Mutating a nanobody against a bacterial pseudouridine synthase

The surface this nanobody covers on its target, a bacterial pseudouridine synthase, takes in the last strand of the chain, the loop and helix that follow it, and parts of nearby strands. Every structure and outcome described here comes from a model's prediction, not from an experiment.

Target sequence: MNPDNQKRYDIIYEDEHIFIINKPSGILVVPTPKGETNTLTDLLNQELDRRGALANAYPCHRIDRETSGLIIYAKGKSIQDAMMEQFKKHLVKKTYIAFVHGAVRKNSDTLQGNVYNKKKRKREFMITKFKVLERRKDFTIVEVKPVTGRTNQIRIHFKGLGHPLVGESVYAFRKDFKLRFKRVALHAKALEFNHPVTGKRMNFNLPLPDDMVNFIQK

Starting nanobody: QVQLVESGGGLVQPGGSLRLSCAASGFRNFLLLVNFMGWFRQAPGQGLEAVAAIDLSGNQIYYADSVKGRFTISRDNSKNTLYLQMNSLRAEDTAVYYCAASRSTNIRDFFNANYWGQGTLVTVSS

The predicted pose of the binder on its target:
Amino acid sequence: MNPDNQKRYDIIYEDEHIFIINKPSGILVVPTPKGETNTLTDLLNQELDRRGALANAYPCHRIDRETSGLIIYAKGKSIQDAMMEQFKKHLVKKTYIAFVHGAVRKNSDTLQGNVYNKKKRKREFMITKFKVLERRKDFTIVEVKPVTGRTNQIRIHFKGLGHPLVGESVYAFRKDFKLRFKRVALHAKALEFNHPVTGKRMNFNLPLPDDMVNFIQK
Amino acid sequence: QVQLVESGGGLVQPGGSLRLSCAASGFRNFLLLVNFMGWFRQAPGQGLEAVAAIDLSGNQIYYADSVKGRFTISRDNSKNTLYLQMNSLRAEDTAVYYCAASRSTNIRDFFNANYWGQGTLVTVSS
């Protein structure tokens, strides 16, 4: 199969050192222990190989398979290390948009604590800040800024708040929520960080993807 | 229903200034829907011309050569409002100015905008 006939991601920005990618929902960044192939990392490295590039693409962070939006890749291990240092120092600011079931009572809050991560079978400290953008009849649109970056953190925290994400299949209550969406309604909308070589403060922002736009316009 | 509404047009003498505004209404969180906002104009008897555009991040800004150095585009994302400051106006700037917005992340696709305003007339004459 010719990879160019099935392009499954958009390059938002590229220079000698980094990619900024708009990841569609449904593709993994890296394999789970099950060893999946054709991850976003695989596809980017196939593209670099086609170009004859000398460096490989390394993800600087991850977003869940069903999450769409912005992700940073480094061209080379040393650039990846520089970016990872920024994540450790909290210099990377991430903004997500989520649709959550029901009406979130507080206009903003910080969700935190040690929460059991079922996928990793251990407790992890997690901090997630949110702000309500709009309350609709059966769901709330929230702006979400995770401080920590644990697996499924946003989904876990909103389940615990009693407002699981629309489209959730793993972190949902047994309640019969009437709204339907074919994936988790979660989008990595904005990133702000320092360029790993020049130090310039970089800012990227996307609109919602078509499926989420169609959902809120109906 | 989303509506883009222009204001600030009018009659002005050559060398003068005007500030156009464009507000989105009908959807509180319009900036979730679009990336580029900008201005087109159509002079009498002429085709549609892209004048200026700016993306959500401010990373990509476009100006037509005919307006560079005289016009400044800006946006206030907290108010869902787009501005065009027009200085050193000339007779050839006379046109209906349309606010437009696009969901695309690429400036080339701004020219195929998803949302359009009704237009506001700017007349530059002595």

Residues are numbered sequentially along each chain, not by an antibody scheme. Each trial mutates the best design so far, called the reference, and is compared with it.

What happens when the binder's CDR1 takes N29H and L32F together?

Prediction: The variant is predicted to bind better and becomes the reference. His29 keeps the hydrogen bond that Asn29 makes to target Glu134. Like Leu32, Phe32 lies against target Ile97, Lys189 and Leu208 and forms a backbone hydrogen bond with Leu208, but it trades Leu133 for Ile141 and Ile216. Nearby, binder Arg28 gains a salt bridge to target Glu134, and binder Phe27 meets target Gln217. The larger ring probably fills this mostly hydrophobic pocket better, though the trial cannot separate the two mutations.

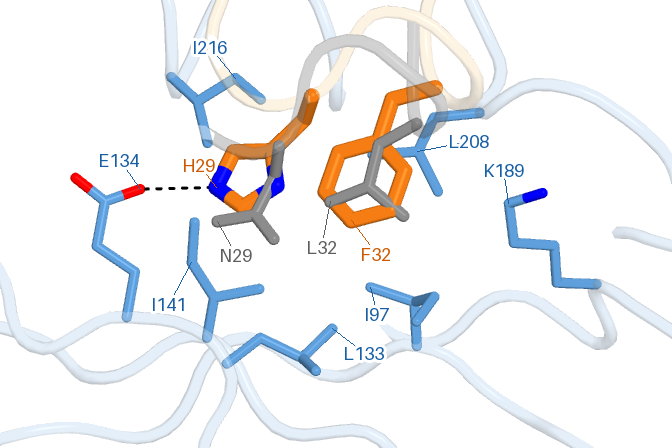
L32F and N29H, old side chains gray and new ones orange, with target residues including Ile97, Glu134, Ile141 and Ile216 in blue. Each close-up shows one of several predicted models, with close polar atoms joined by dashes; the text goes by what most predictions agree on, which may be fewer bonds.

What does G58E do in the binder's CDR2?

Prediction: It outperforms the reference in silico and is carried forward. Neither glycine nor glutamate keeps a steady hold on the target here, so the contacts do not explain the gain.

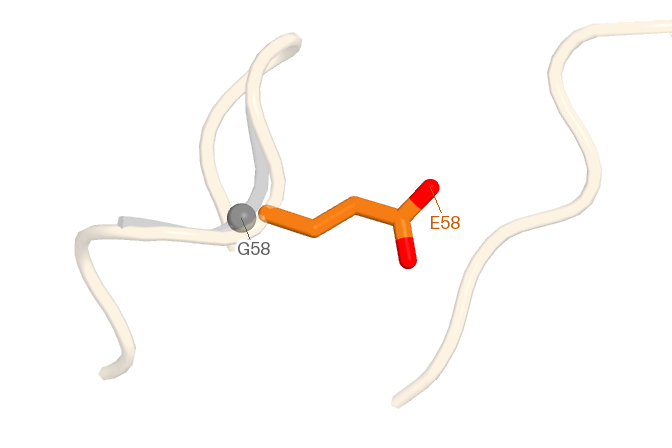
G58E, with no target residue near enough to draw.

How does the binder fare with F32L and L56Q?

Prediction: It is predicted to bind worse, and the reference stays. Leu32 loses target Ile141 and Ile216, and binder Arg28 loses its salt bridge. In CDR2, Leu56 rests along target Asn205, Leu206 and Pro207, whereas Gln56 keeps only Asn205 and adds a hydrogen bond to target Lys189. Lost nonpolar contact at either position could be responsible.

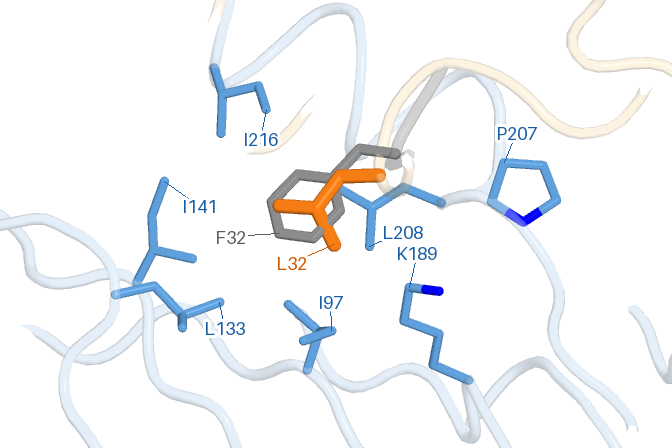
F32L among target residues including Ile97, Ile141, Leu208 and Ile216.

What comes of T105V in the binder's CDR3?

Prediction: This design is predicted to bind more tightly and takes over as the reference. Thr105 touches target Ile12, and Val105 reaches Asp10 as well. Binder His29 and Phe32 also pick up target Leu133. Valine has a methyl in place of threonine's hydroxyl, which plausibly suits the neighboring isoleucine.

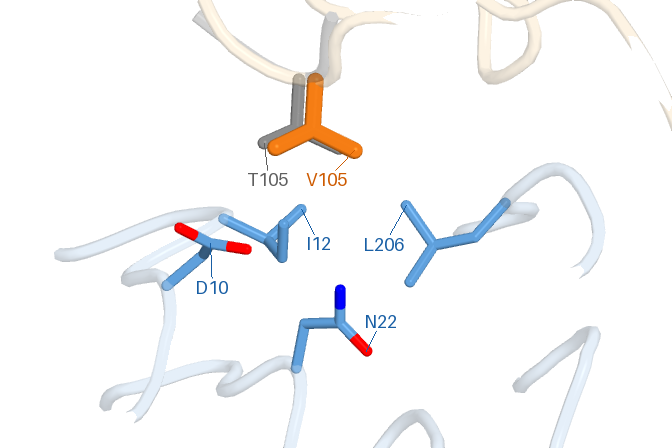
T105V beside target Asp10, Ile12, Asn22 and Leu206.

What if H29N and F32L restore the starting CDR1?

Prediction: The variant is predicted to bind far worse and is dropped. Asn29 still bonds to target Glu134 but leaves Leu133, and Leu32 falls short of target Ile141 and Ile216. The binder also loses the Arg28 salt bridge and the hydrogen bond from its Leu31 backbone to target Lys189. Together, histidine and phenylalanine seem to seat the whole loop.

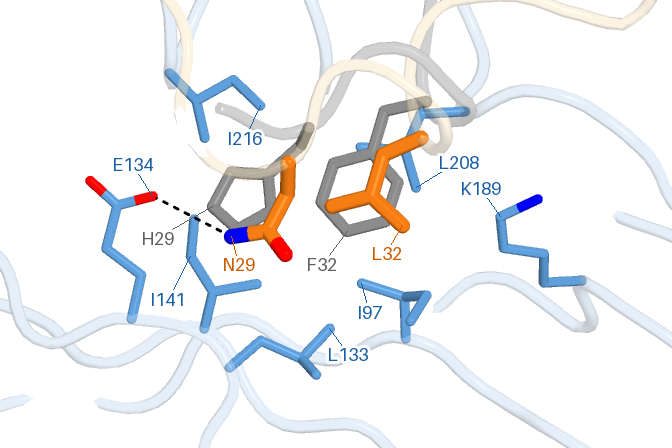
F32L and H29N with target residues including Leu133, Glu134, Ile141 and Ile216.

How does H29R compare with the reference?

Prediction: It underperforms in silico, so His29 stays. Arg29 keeps contact with target Leu133, bonds to its backbone and turns the hydrogen bond with Glu134 into a salt bridge. However, binder Phe27 loses target Ile216. The long side chain may disturb the loop's packing by more than the new bonds repay.

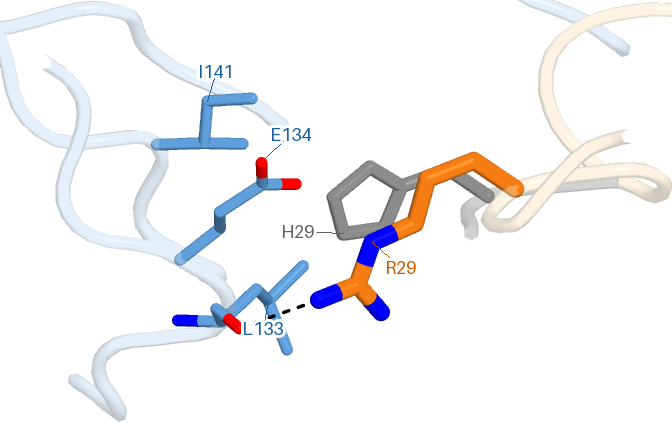
H29R next to target Leu133, Glu134 and Ile141.

What is the effect of F32V alone?

Prediction: The nanobody is predicted to bind far more weakly, and Phe32 is kept. The variant cannot be placed reliably on the target, so its contacts are unknown. A short, branched valine probably cannot span the pocket that phenylalanine occupies between target Ile97, Leu133, Ile141, Leu208 and Ile216.

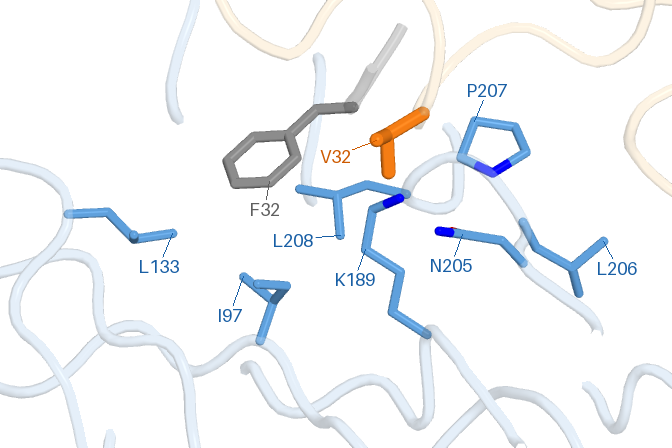
F32V laid onto the reference pose, with target residues including Ile97, Leu133, Lys189 and Leu208.

Where do F32L and V105T leave the binder?

Prediction: It underperforms by a wide margin in silico, and neither mutation is kept. No trustworthy arrangement of the complex emerges. Shrinking the pocket residue while returning a hydroxyl beside target Ile12 may weaken both patches, but the share of each mutation is unknown.

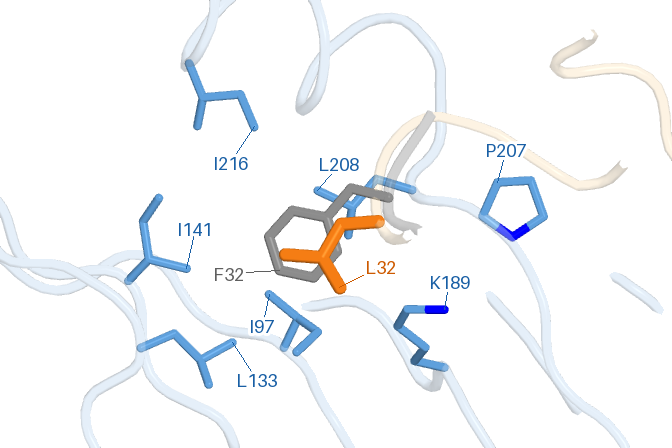
F32L with target residues including Ile97, Ile141, Pro207 and Ile216.

What follows from pairing S57T with R103M?

Prediction: The pair is predicted to bind far worse and is set aside, with no dependable pose to inspect. In the reference, binder Ser57 touches target Phe204 and bonds to the Asn205 backbone. Binder Arg103 forms a salt bridge with target Asp210, bonds to the Leu208 backbone and leans on Val213. Methionine cannot replace those polar links, and threonine's methyl may crowd the strand, so either could be at fault.

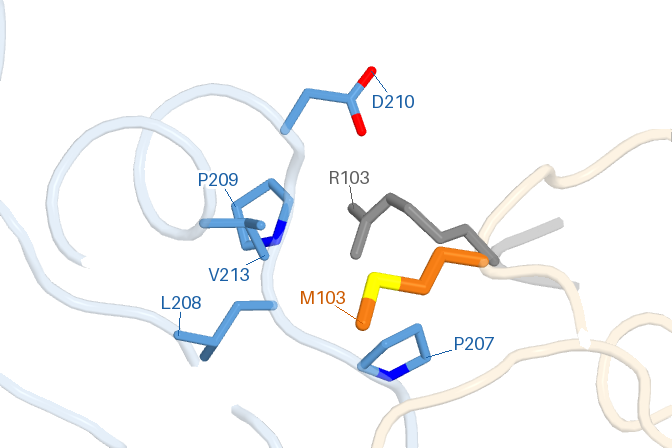
R103M laid onto the reference pose, near target Pro207, Leu208, Pro209, Asp210 and Val213.

How does the binder respond to Q60V?

Prediction: It is predicted to bind about as well as the reference, which stays. Gln60 only grazes target Ile12, and Val60 makes no lasting contact. Elsewhere, binder Val105 gains target Leu206 and Pro207 while binder Asn59 and Arg103 lose hydrogen bonds to the target backbone, shifts that may offset each other.

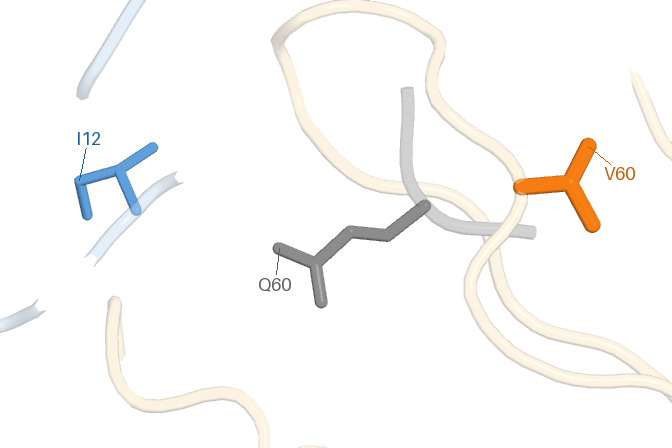
Q60V near target Ile12.

What about N59H in the binder's CDR2?

Prediction: It performs on a par with the reference in silico and is not adopted. Like Asn59, His59 bonds to the backbone of target Asn203 and touches Phe204. Its added contact with target Tyr13 brings no evident benefit.

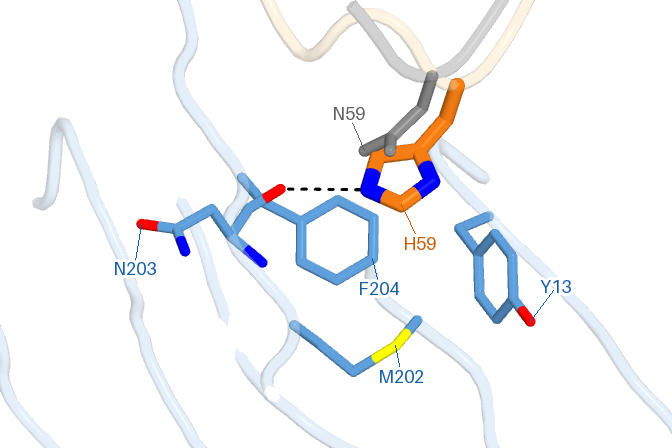
N59H with target Tyr13, Met202, Asn203 and Phe204.

What does R28K do in the binder's CDR1?

Prediction: Predicted binding is essentially unchanged, and Arg28 remains. Arginine forms a salt bridge with target Glu134 and bonds to the Leu133 backbone, while lysine merely brushes both residues. These links therefore seem dispensable, and their loss is unlikely to explain the earlier setbacks involving F32L.

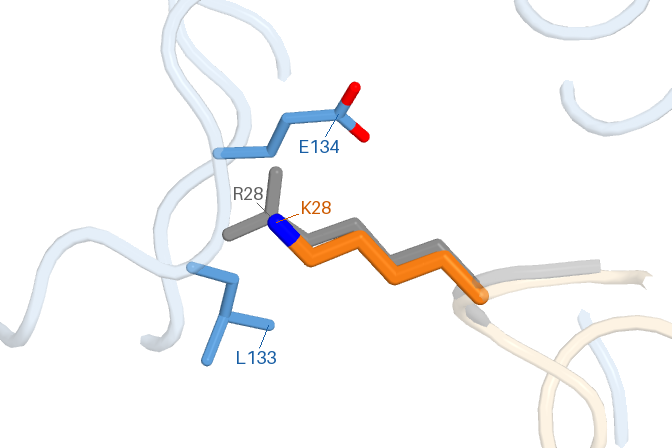
R28K beside target Leu133 and Glu134.

How do V105I and N106M play out in the binder's CDR3?

Prediction: The variant roughly ties in silico, leaving the reference in place. Ile105 keeps target Asp10 but exchanges Ile12 for Leu206 and Pro207. Binder residue 106 stays peripheral, skimming target Lys7 as asparagine and Asp10 and Ile11 as methionine. One nonpolar contact may simply substitute for another.

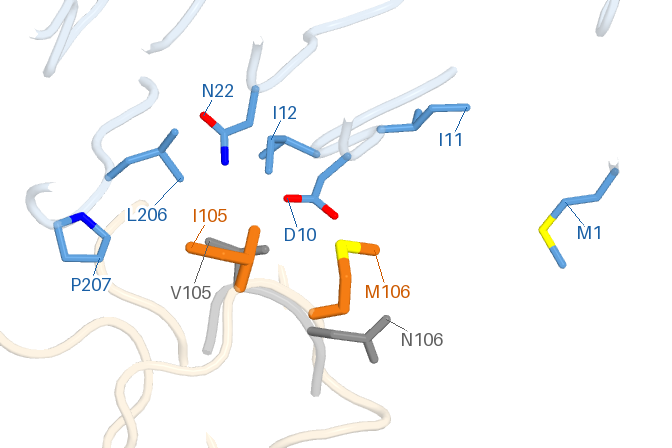
V105I and N106M with target residues including Asp10, Ile12, Leu206 and Pro207.

What happens with Q60Y in the binder?

Prediction: It is predicted to bind about equally well and is not carried forward. Tyrosine gives up glutamine's faint touch on target Ile12 and finds no stable partner, which suggests that this position lies outside the working interface.

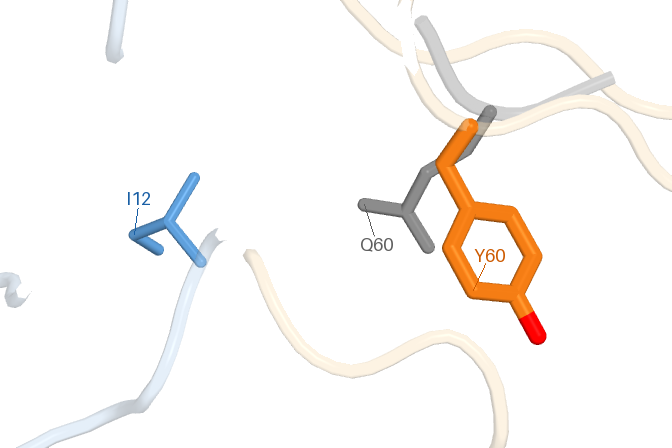
Q60Y near target Ile12.

What does S57E bring to the binder's CDR2?

Prediction: The design is predicted to bind more weakly, so Ser57 stays. Glu57 lies along target Asn203, Phe204 and Asn205 and hydrogen-bonds to Asn205, but serine's bond to that residue's backbone is gone. Binder Arg103 also loses its bond to the backbone of target Leu208. A small side chain probably lets the loop sit closer to this strand.

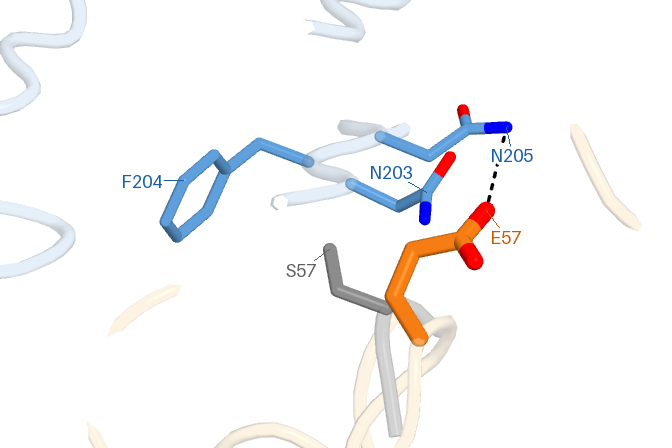
S57E against target Asn203, Phe204 and Asn205.

The best design overall carries N29H, L32F, G58E and T105V. It is predicted to bind far better than the start, with a confidently modelled interface.

Final nanobody: QVQLVESGGGLVQPGGSLRLSCAASGFRHFLFLVNFMGWFRQAPGQGLEAVAAIDLSENQIYYADSVKGRFTISRDNSKNTLYLQMNSLRAEDTAVYYCAASRSVNIRDFFNANYWGQGTLVTVSS

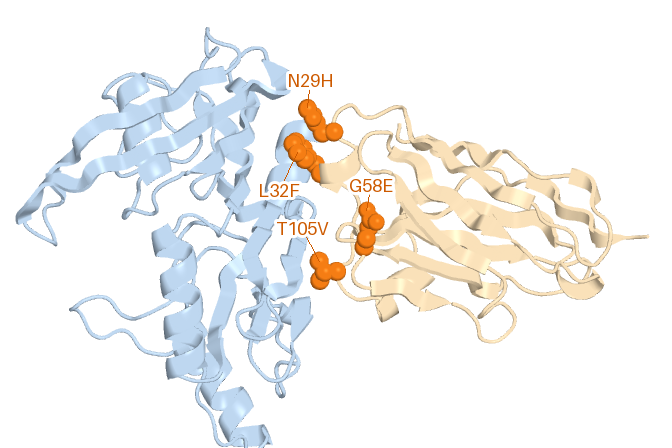
The final complex, target pale blue and binder pale orange, with the side chains that differ from the start as orange spheres.

What does this target want from a binder?

The predictions favor a large aromatic side chain, here phenylalanine, at binder position 32, in the pocket lined by target Ile97, Leu133, Ile141, Leu208 and Ile216. They pair it with histidine at 29 beside target Glu134, and prefer a nonpolar residue such as valine at 105 near target Asp10 and Ile12. Glutamate at 58 helps for no visible reason.

They also favor keeping the binder's small Ser57 against the backbone of target Asn205. Its hydrophobic Leu56 by target Pro207 and positive Arg103 opposite target Asp210 look worth keeping too, though each is changed only alongside another mutation. Binder positions 28, 59, 60 and 106 tolerate the substitutions tried. The changes to avoid are a smaller side chain at 32, arginine at 29 and glutamate at 57.